# Tuning a minibinder against a Bacillota MpsC domain

The target is a Na+-translocating membrane potential-generating system MpsC domain-containing protein from Bacillota, possibly just one domain of it: MKQRHPQARQKMSRIIDEIGAALFACGATEVSLRLKKEPEGLRLLVQSDYTAEHRPKLERLSKLLQPEIRDPALAETFWELAGADLAHDTSELALVGQILDGAHVAIEDAGVSMDLFVAR

The starting binder has 75 residues: PSEEERNRIIRERLRPAIDEMVSEFFGGPGSRLRLPPEPGQPIRLTARYNPLTPEEAAEEGAEPTLDLLINIVAN

Co-folded model of the target and the binder:
């Protein structure tokens, strides 16, 4: 049986890569990530610094990760259509936001934290 | 190098390391994995997984559970 779309592990690996790169683009000097296996899926807890110059970019990133409408069936369709194309960089965070099943982002003066979830 | 070029270089160095760490986390019993920085490189990447004692977890700022903890530091 040949998989047409990545498993939750491969989704999470891509999410970690994209989140890390985006935070460094926001001026981060240290990014900490904790990946947890849960019975219903995978959770990623992120903490990072950022520079005030890049706060508007970080706020736009936060909105991309927390889309107003998230449809699990549509998210799986996007993943299947875009899976081979994840090397393209400018649309990747919008894709991440669509394939996440839960996302909370808190931007504070001292740093940013994220709680990202992908269901099995 | 521009900020955009620096960030692209960082991404290129992180991507394979992240893929390897996540693959090992799901693929078997854990060992602590530390990827030393290459000489002259702008990042240091540390990853560890395996059960931690409560004392070790407190020292590391991690929960005493089987988690993959990744810490990426840039110069």

The site combines a helical face of the target, running from A8 to A25, with a strand from E30 to K37. The binder lays its first helix across this surface and pairs its third strand with the target's strand. All structures and binding effects here come from computation, with none measured experimentally.

Each variant is compared with the reference, meaning the best design so far. Mutations are always in the binder.

## 1. R11Y/R15N

These first-helix arginines form salt bridges to the target: R11 to E18, and R15 to D17. R11 also rests against target A21, while R15 lies near the like-charged target R14.

The variant is predicted to bind worse and is dropped. It has no reliable docked structure, but removing two positive charges opposite an acidic patch is a plausible cause.

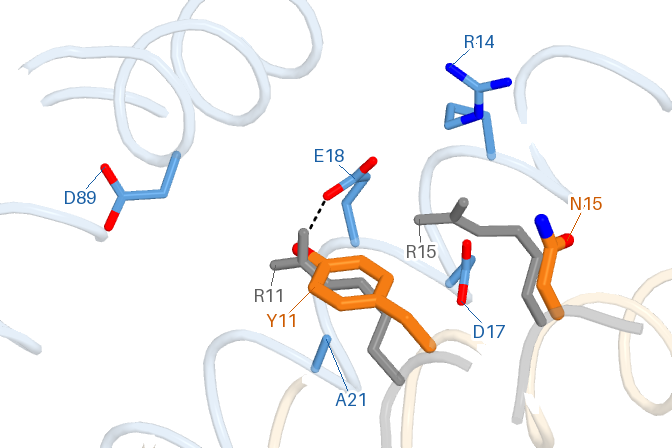
R11Y/R15N near target R14, D17, E18 and A21, with old side chains gray, new ones orange and target residues blue. In every panel, a dashed line is a polar contact in that particular model; the text follows the consensus of the predictions, so the two can differ.

## 2. N7E/L68F

Helix residue N7 touches target A25. On the third strand, L68 meets target L35 through both its side chain and backbone hydrogen bonding.

Together the mutations are predicted to weaken binding, so the reference stays. The model cannot place this binder with confidence. Phenylalanine may crowd the strand pairing, or the added charge may be unwelcome.

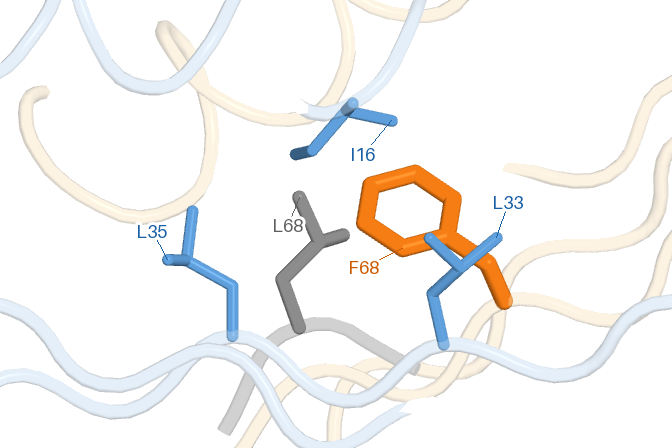
L68F overlaid on the reference pose, with target I16, L33 and L35.

## 3. E3I/I70V

E3, near the binder's N-terminus, hydrogen-bonds to target H54. Strand residue I70 pairs with the backbone of target L33 and nestles against L33 and I16.

This pair is predicted to impair binding and is set aside. No dependable binding geometry emerges. Isoleucine cannot make the side-chain hydrogen bond and valine fills less space, so either could contribute.

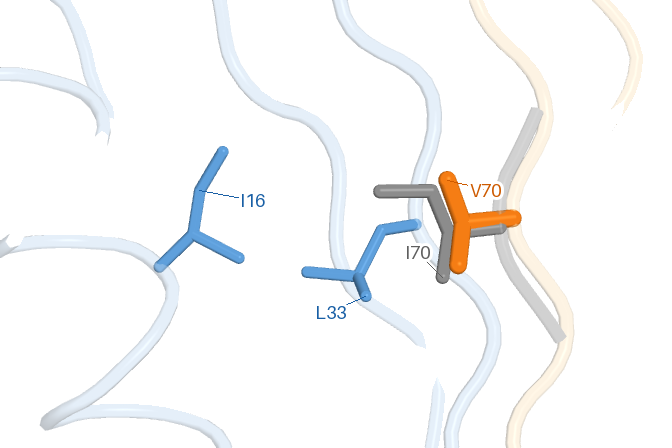
I70V beside target I16 and L33.

## 4. R15K/D67E

R15 bridges to target D17, and D67, at the start of the third strand, lies against target R34 and K36.

Predicted binding is essentially unchanged, and neither mutation is kept. The longer E67 forms a salt bridge with R34, while K15 touches D17 without bridging to it. Binder N7 also loses target A25. Gains and losses may simply cancel.

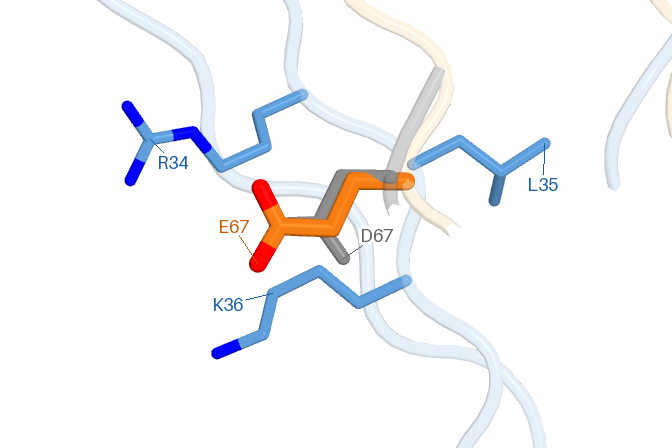
D67E with target R34, L35 and K36.

## 5. A62R/D67E

D67E now comes with a mutation at loop residue A62, which has no persistent contact with the target. D67 again starts out against target R34 and K36.

The variant is predicted to bind better and becomes the reference. E67 again bridges to R34, this time with binder R15 intact, while R62 makes no lasting contact. An acid reaching this basic patch is an appealing explanation, although an indirect effect of R62 remains possible.

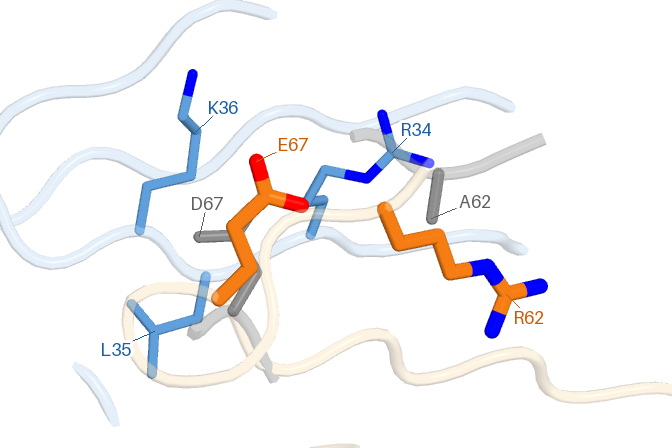
A62R/D67E, shown with target R34, L35 and K36.

## 6. E67D/V73I

This restores aspartate at 67, where glutamate bridges to target R34, and enlarges V73, which touches target E30 farther along the strand.

Binding is predicted to weaken, so E67 and V73 stay. D67 keeps the salt bridge here and I73 still touches E30, so the mutated residues' contacts don't explain the result. Elsewhere, binder L66 loses its backbone pairing with target K37 and binder R11 leaves target A21, which suggests a subtle change in fit.

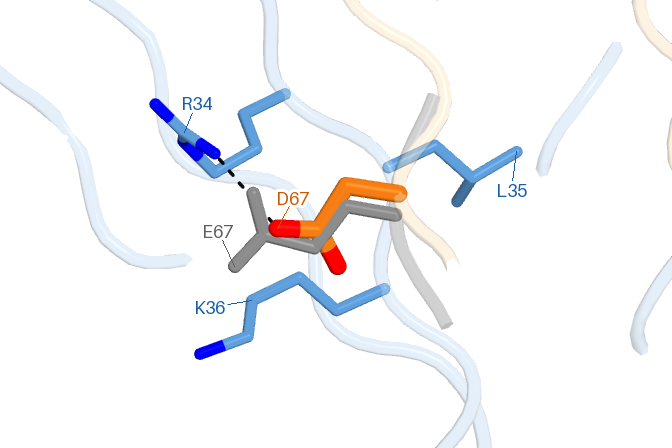
E67D next to target R34, L35 and K36.

## 7. P29R/L66D

Both are loop positions. P29 has no regular target partner, and L66 makes a backbone hydrogen bond with target K37.

The combination is predicted to strengthen binding, and both mutations carry forward. R29 stays clear of the target, and D66 only grazes target L35, K36 and K37. Farther away, binder N7 now touches target F24 and hydrogen-bonds to its backbone, while some other contacts disappear. Negative charge near the lysines could help, but the local contacts offer no clear explanation.

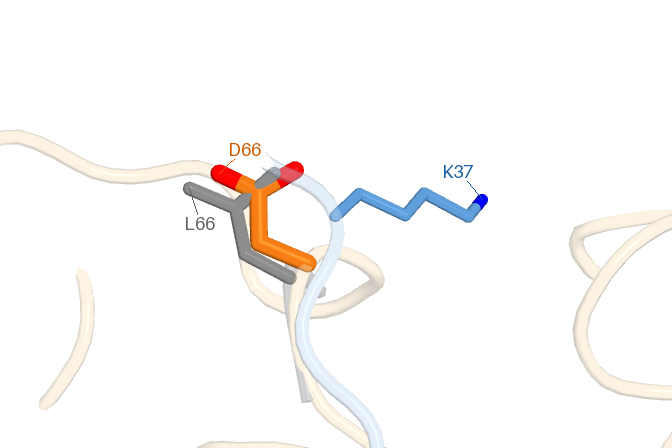
L66D near target K37.

## 8. F25W/D66Y

Near the end of the first helix, F25 sits against target L35 and K37 and has a backbone hydrogen bond to K37. D66 lightly brushes the same stretch.

These mutations are predicted to impair binding and are discarded. W25 contacts L35, K36 and K37 but lacks the hydrogen bond, and Y66 merely skims L35. Binder N7 also loses its bond to target F24. The larger ring may shift the helix, or the acid at 66 may be missed.

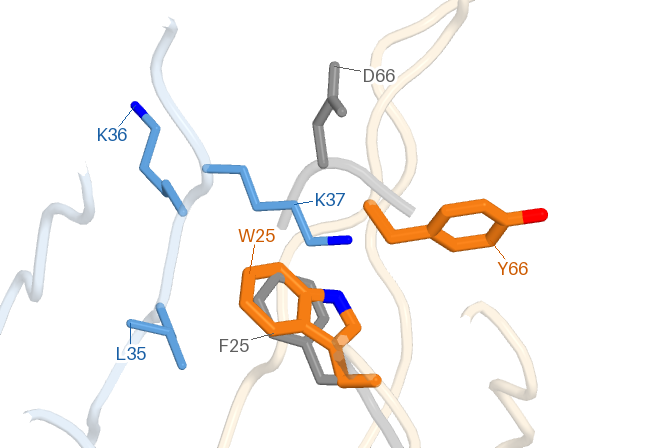
F25W/D66Y with target L35, K36 and K37.

## 9. I72V/A74V

Toward the end of the third strand, I72 and A74 both touch target F24. Their backbones pair with target V31 and T29, respectively.

The variant is predicted to bind better and takes over as the reference. Both backbone pairings survive. V72 no longer reaches F24, while V74 touches both F24 and T29. Binder F25 gains target L42, and binder Y49 hydrogen-bonds to target K37. Moving bulk toward the strand's end may improve the fit, though the two mutations' effects cannot be separated.

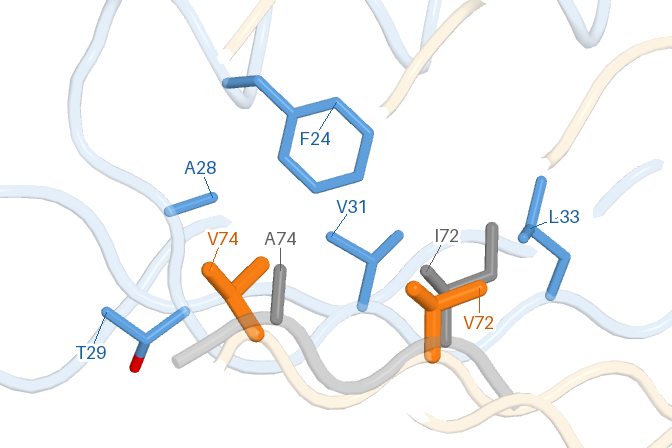
I72V/A74V among target F24, A28, T29, V31 and L33.

## 10. E3R/F25R

By now E3 has only glancing contact with target F24 and H54. F25 is settled against target L35, K36, K37 and L42.

The pair is predicted to bind far worse, and the reference stands. No convincing complex is obtained. Arginine at 25 would put positive charge among leucines and lysines, a likely mismatch, though E3R may add to the loss.

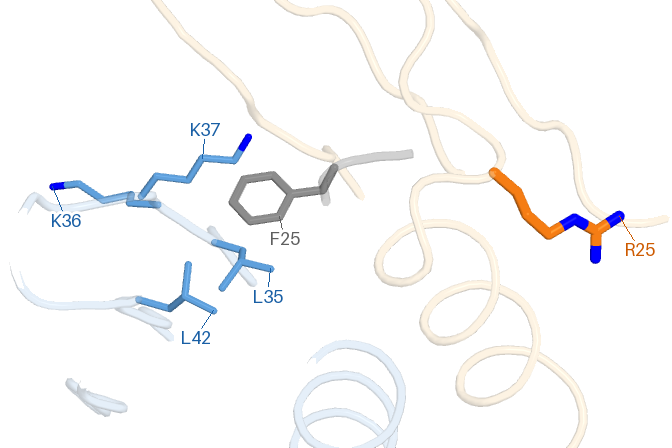
F25R superimposed on the reference pose, with target L35, K36, K37 and L42.

## 11. N7E/I70M

N7 touches target F24 and hydrogen-bonds to its backbone. I70 pairs with and leans on target L33.

This variant is predicted to weaken binding sharply and is rejected. M70 keeps the pairing and reaches target I16 as well, but E7 has no stable contact. Binder R11 also loses its salt bridges to target D17 and E18. Glutamate cannot donate a hydrogen bond as asparagine does, and may draw R11 away. That fits variant 2 as well, although N7E is never tested alone.

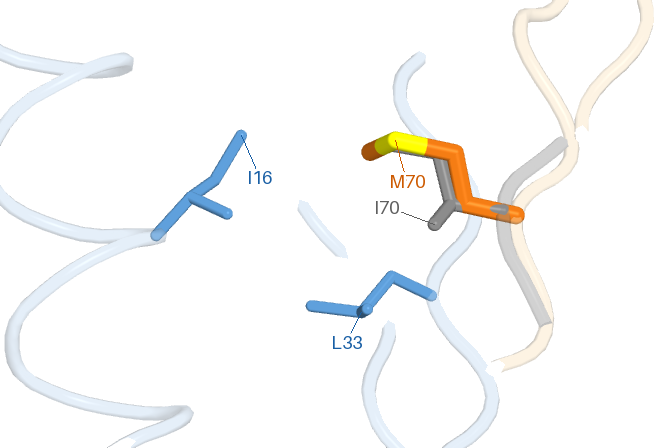
I70M alongside target I16 and L33.

## 12. F26N/L68I

Helix residue F26 tucks in among target A8, R9, M12 and L42. L68 lies against target L35 and pairs with its backbone.

Predicted binding is much worse, and neither mutation survives. The binder's placement is too uncertain to read contacts from. A small polar asparagine probably leaves the phenylalanine's largely hydrophobic niche unfilled, and the different branching of I68 may also matter.

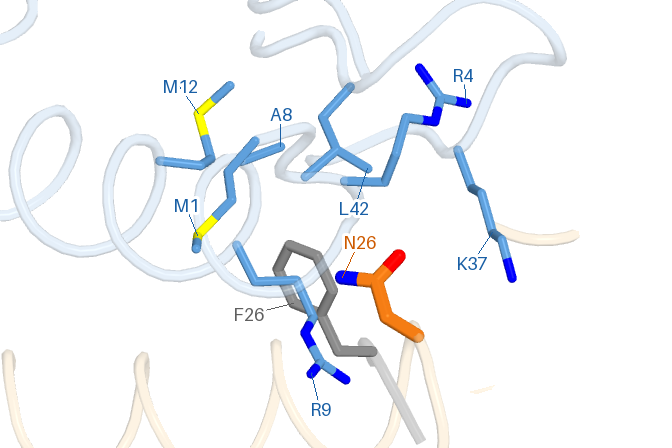
F26N with target residues including A8, R9, M12 and L42.

## 13. L69F/V73F

On the third strand, L69 touches target R34 and V73 touches target E30.

There is no appreciable change in predicted binding, so the reference is retained. Each phenylalanine keeps its predecessor's partner. This face of the strand meets long, charged side chains and seems to accommodate extra bulk without rewarding it.

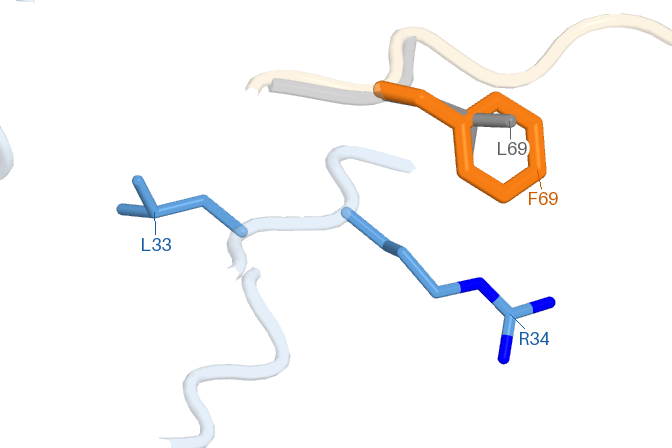
L69F beside target L33 and R34.

## 14. R15I/D19V

In the first helix, R15 forms a salt bridge with target D17, and D19 makes faint contact with target S13.

The variant is predicted to bind worse and is not adopted. Neither new residue holds a target contact, the binder shifts, and its N7 loses target F24. Hydrophobic side chains appear poorly suited to this polar stretch.

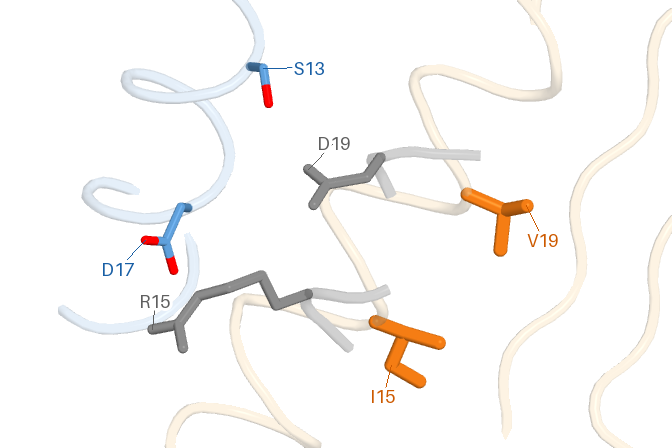
R15I/D19V opposite target S13 and D17.

## 15. R11N/G27W

R11 now bridges to both target D17 and E18 and touches A21. G27, at the end of the helix, has no consistent target contact.

The mutations are predicted to impair binding, leaving the reference in place. N11 just brushes A21, and W27 finds no steady partner. As in variant 1, losing arginine's charge and reach is a likely cost. Replacing glycine may also disturb the helix end, where binder F25 loses target L42 and binder F26 loses target M12.

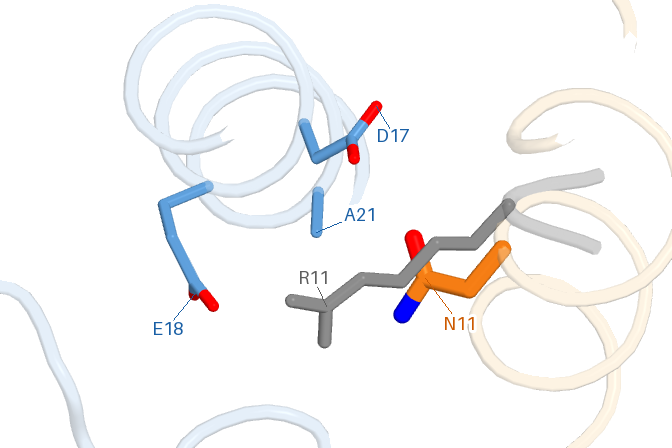
R11N facing target D17, E18 and A21.

## 16. Y49F/V72I

Y49, on the second strand, hydrogen-bonds to target K37. V72 pairs with the backbone of target V31, and its mutation restores the original isoleucine.

This is predicted to improve binding, and both mutations are kept. I72 regains target F24, while F49 has no lasting contact. Binder E60 now bridges to target R34, and binder R62 hydrogen-bonds to the backbone of K37. Fuller coverage of F24 and a resettled loop could both contribute.

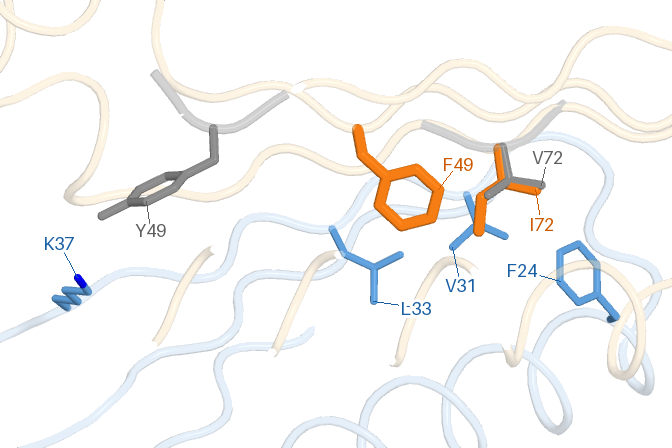
Y49F/V72I with target F24, V31, L33 and K37.

## What the target wants

Variant 16 is the best design overall. It carries P29R/Y49F/A62R/L66D/D67E/A74V, has a confidently modelled interface, and is predicted to bind far better than the start.

Its sequence is: PSEEERNRIIRERLRPAIDEMVSEFFGGRGSRLRLPPEPGQPIRLTARFNPLTPEEAAEEGREPTDELLINIVVN

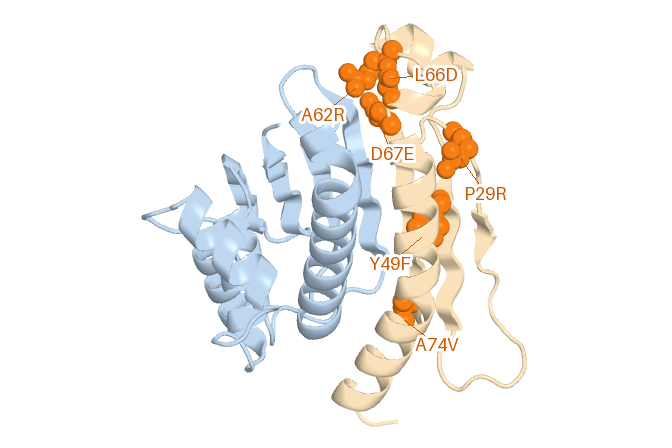
The final complex, with the target pale blue, the binder pale orange and side chains that differ from the start as orange spheres.

Because mutations come in pairs, preferences at single positions are inferences. The predictions favor a binder strand whose residues 68, 70, 72 and 74 pair with the backbone of target L35, L33, V31 and T29. Aliphatic side chains suit these positions: leucine at 68, isoleucine at 70 against target I16 and L33, and isoleucine at 72 with valine at 74 against target F24.

On the binder's helix, they favor phenylalanine at 25 by target L35 and K37, and at 26 in the niche around target M12 and L42. Arginines at 11 and 15 complement target D17 and E18, and a neutral asparagine at 7 sits well beside target F24. Acidic binder residues at 60, 66 and 67 suit the target's basic R34, K36 and K37.

The predictions argue against polar or charged replacements for binder F25 and F26, tryptophan at 25, glutamate at 7, and removing the positive charge at 11 or 15. Aromatic bulk at 69 and 73 brings no predicted gain.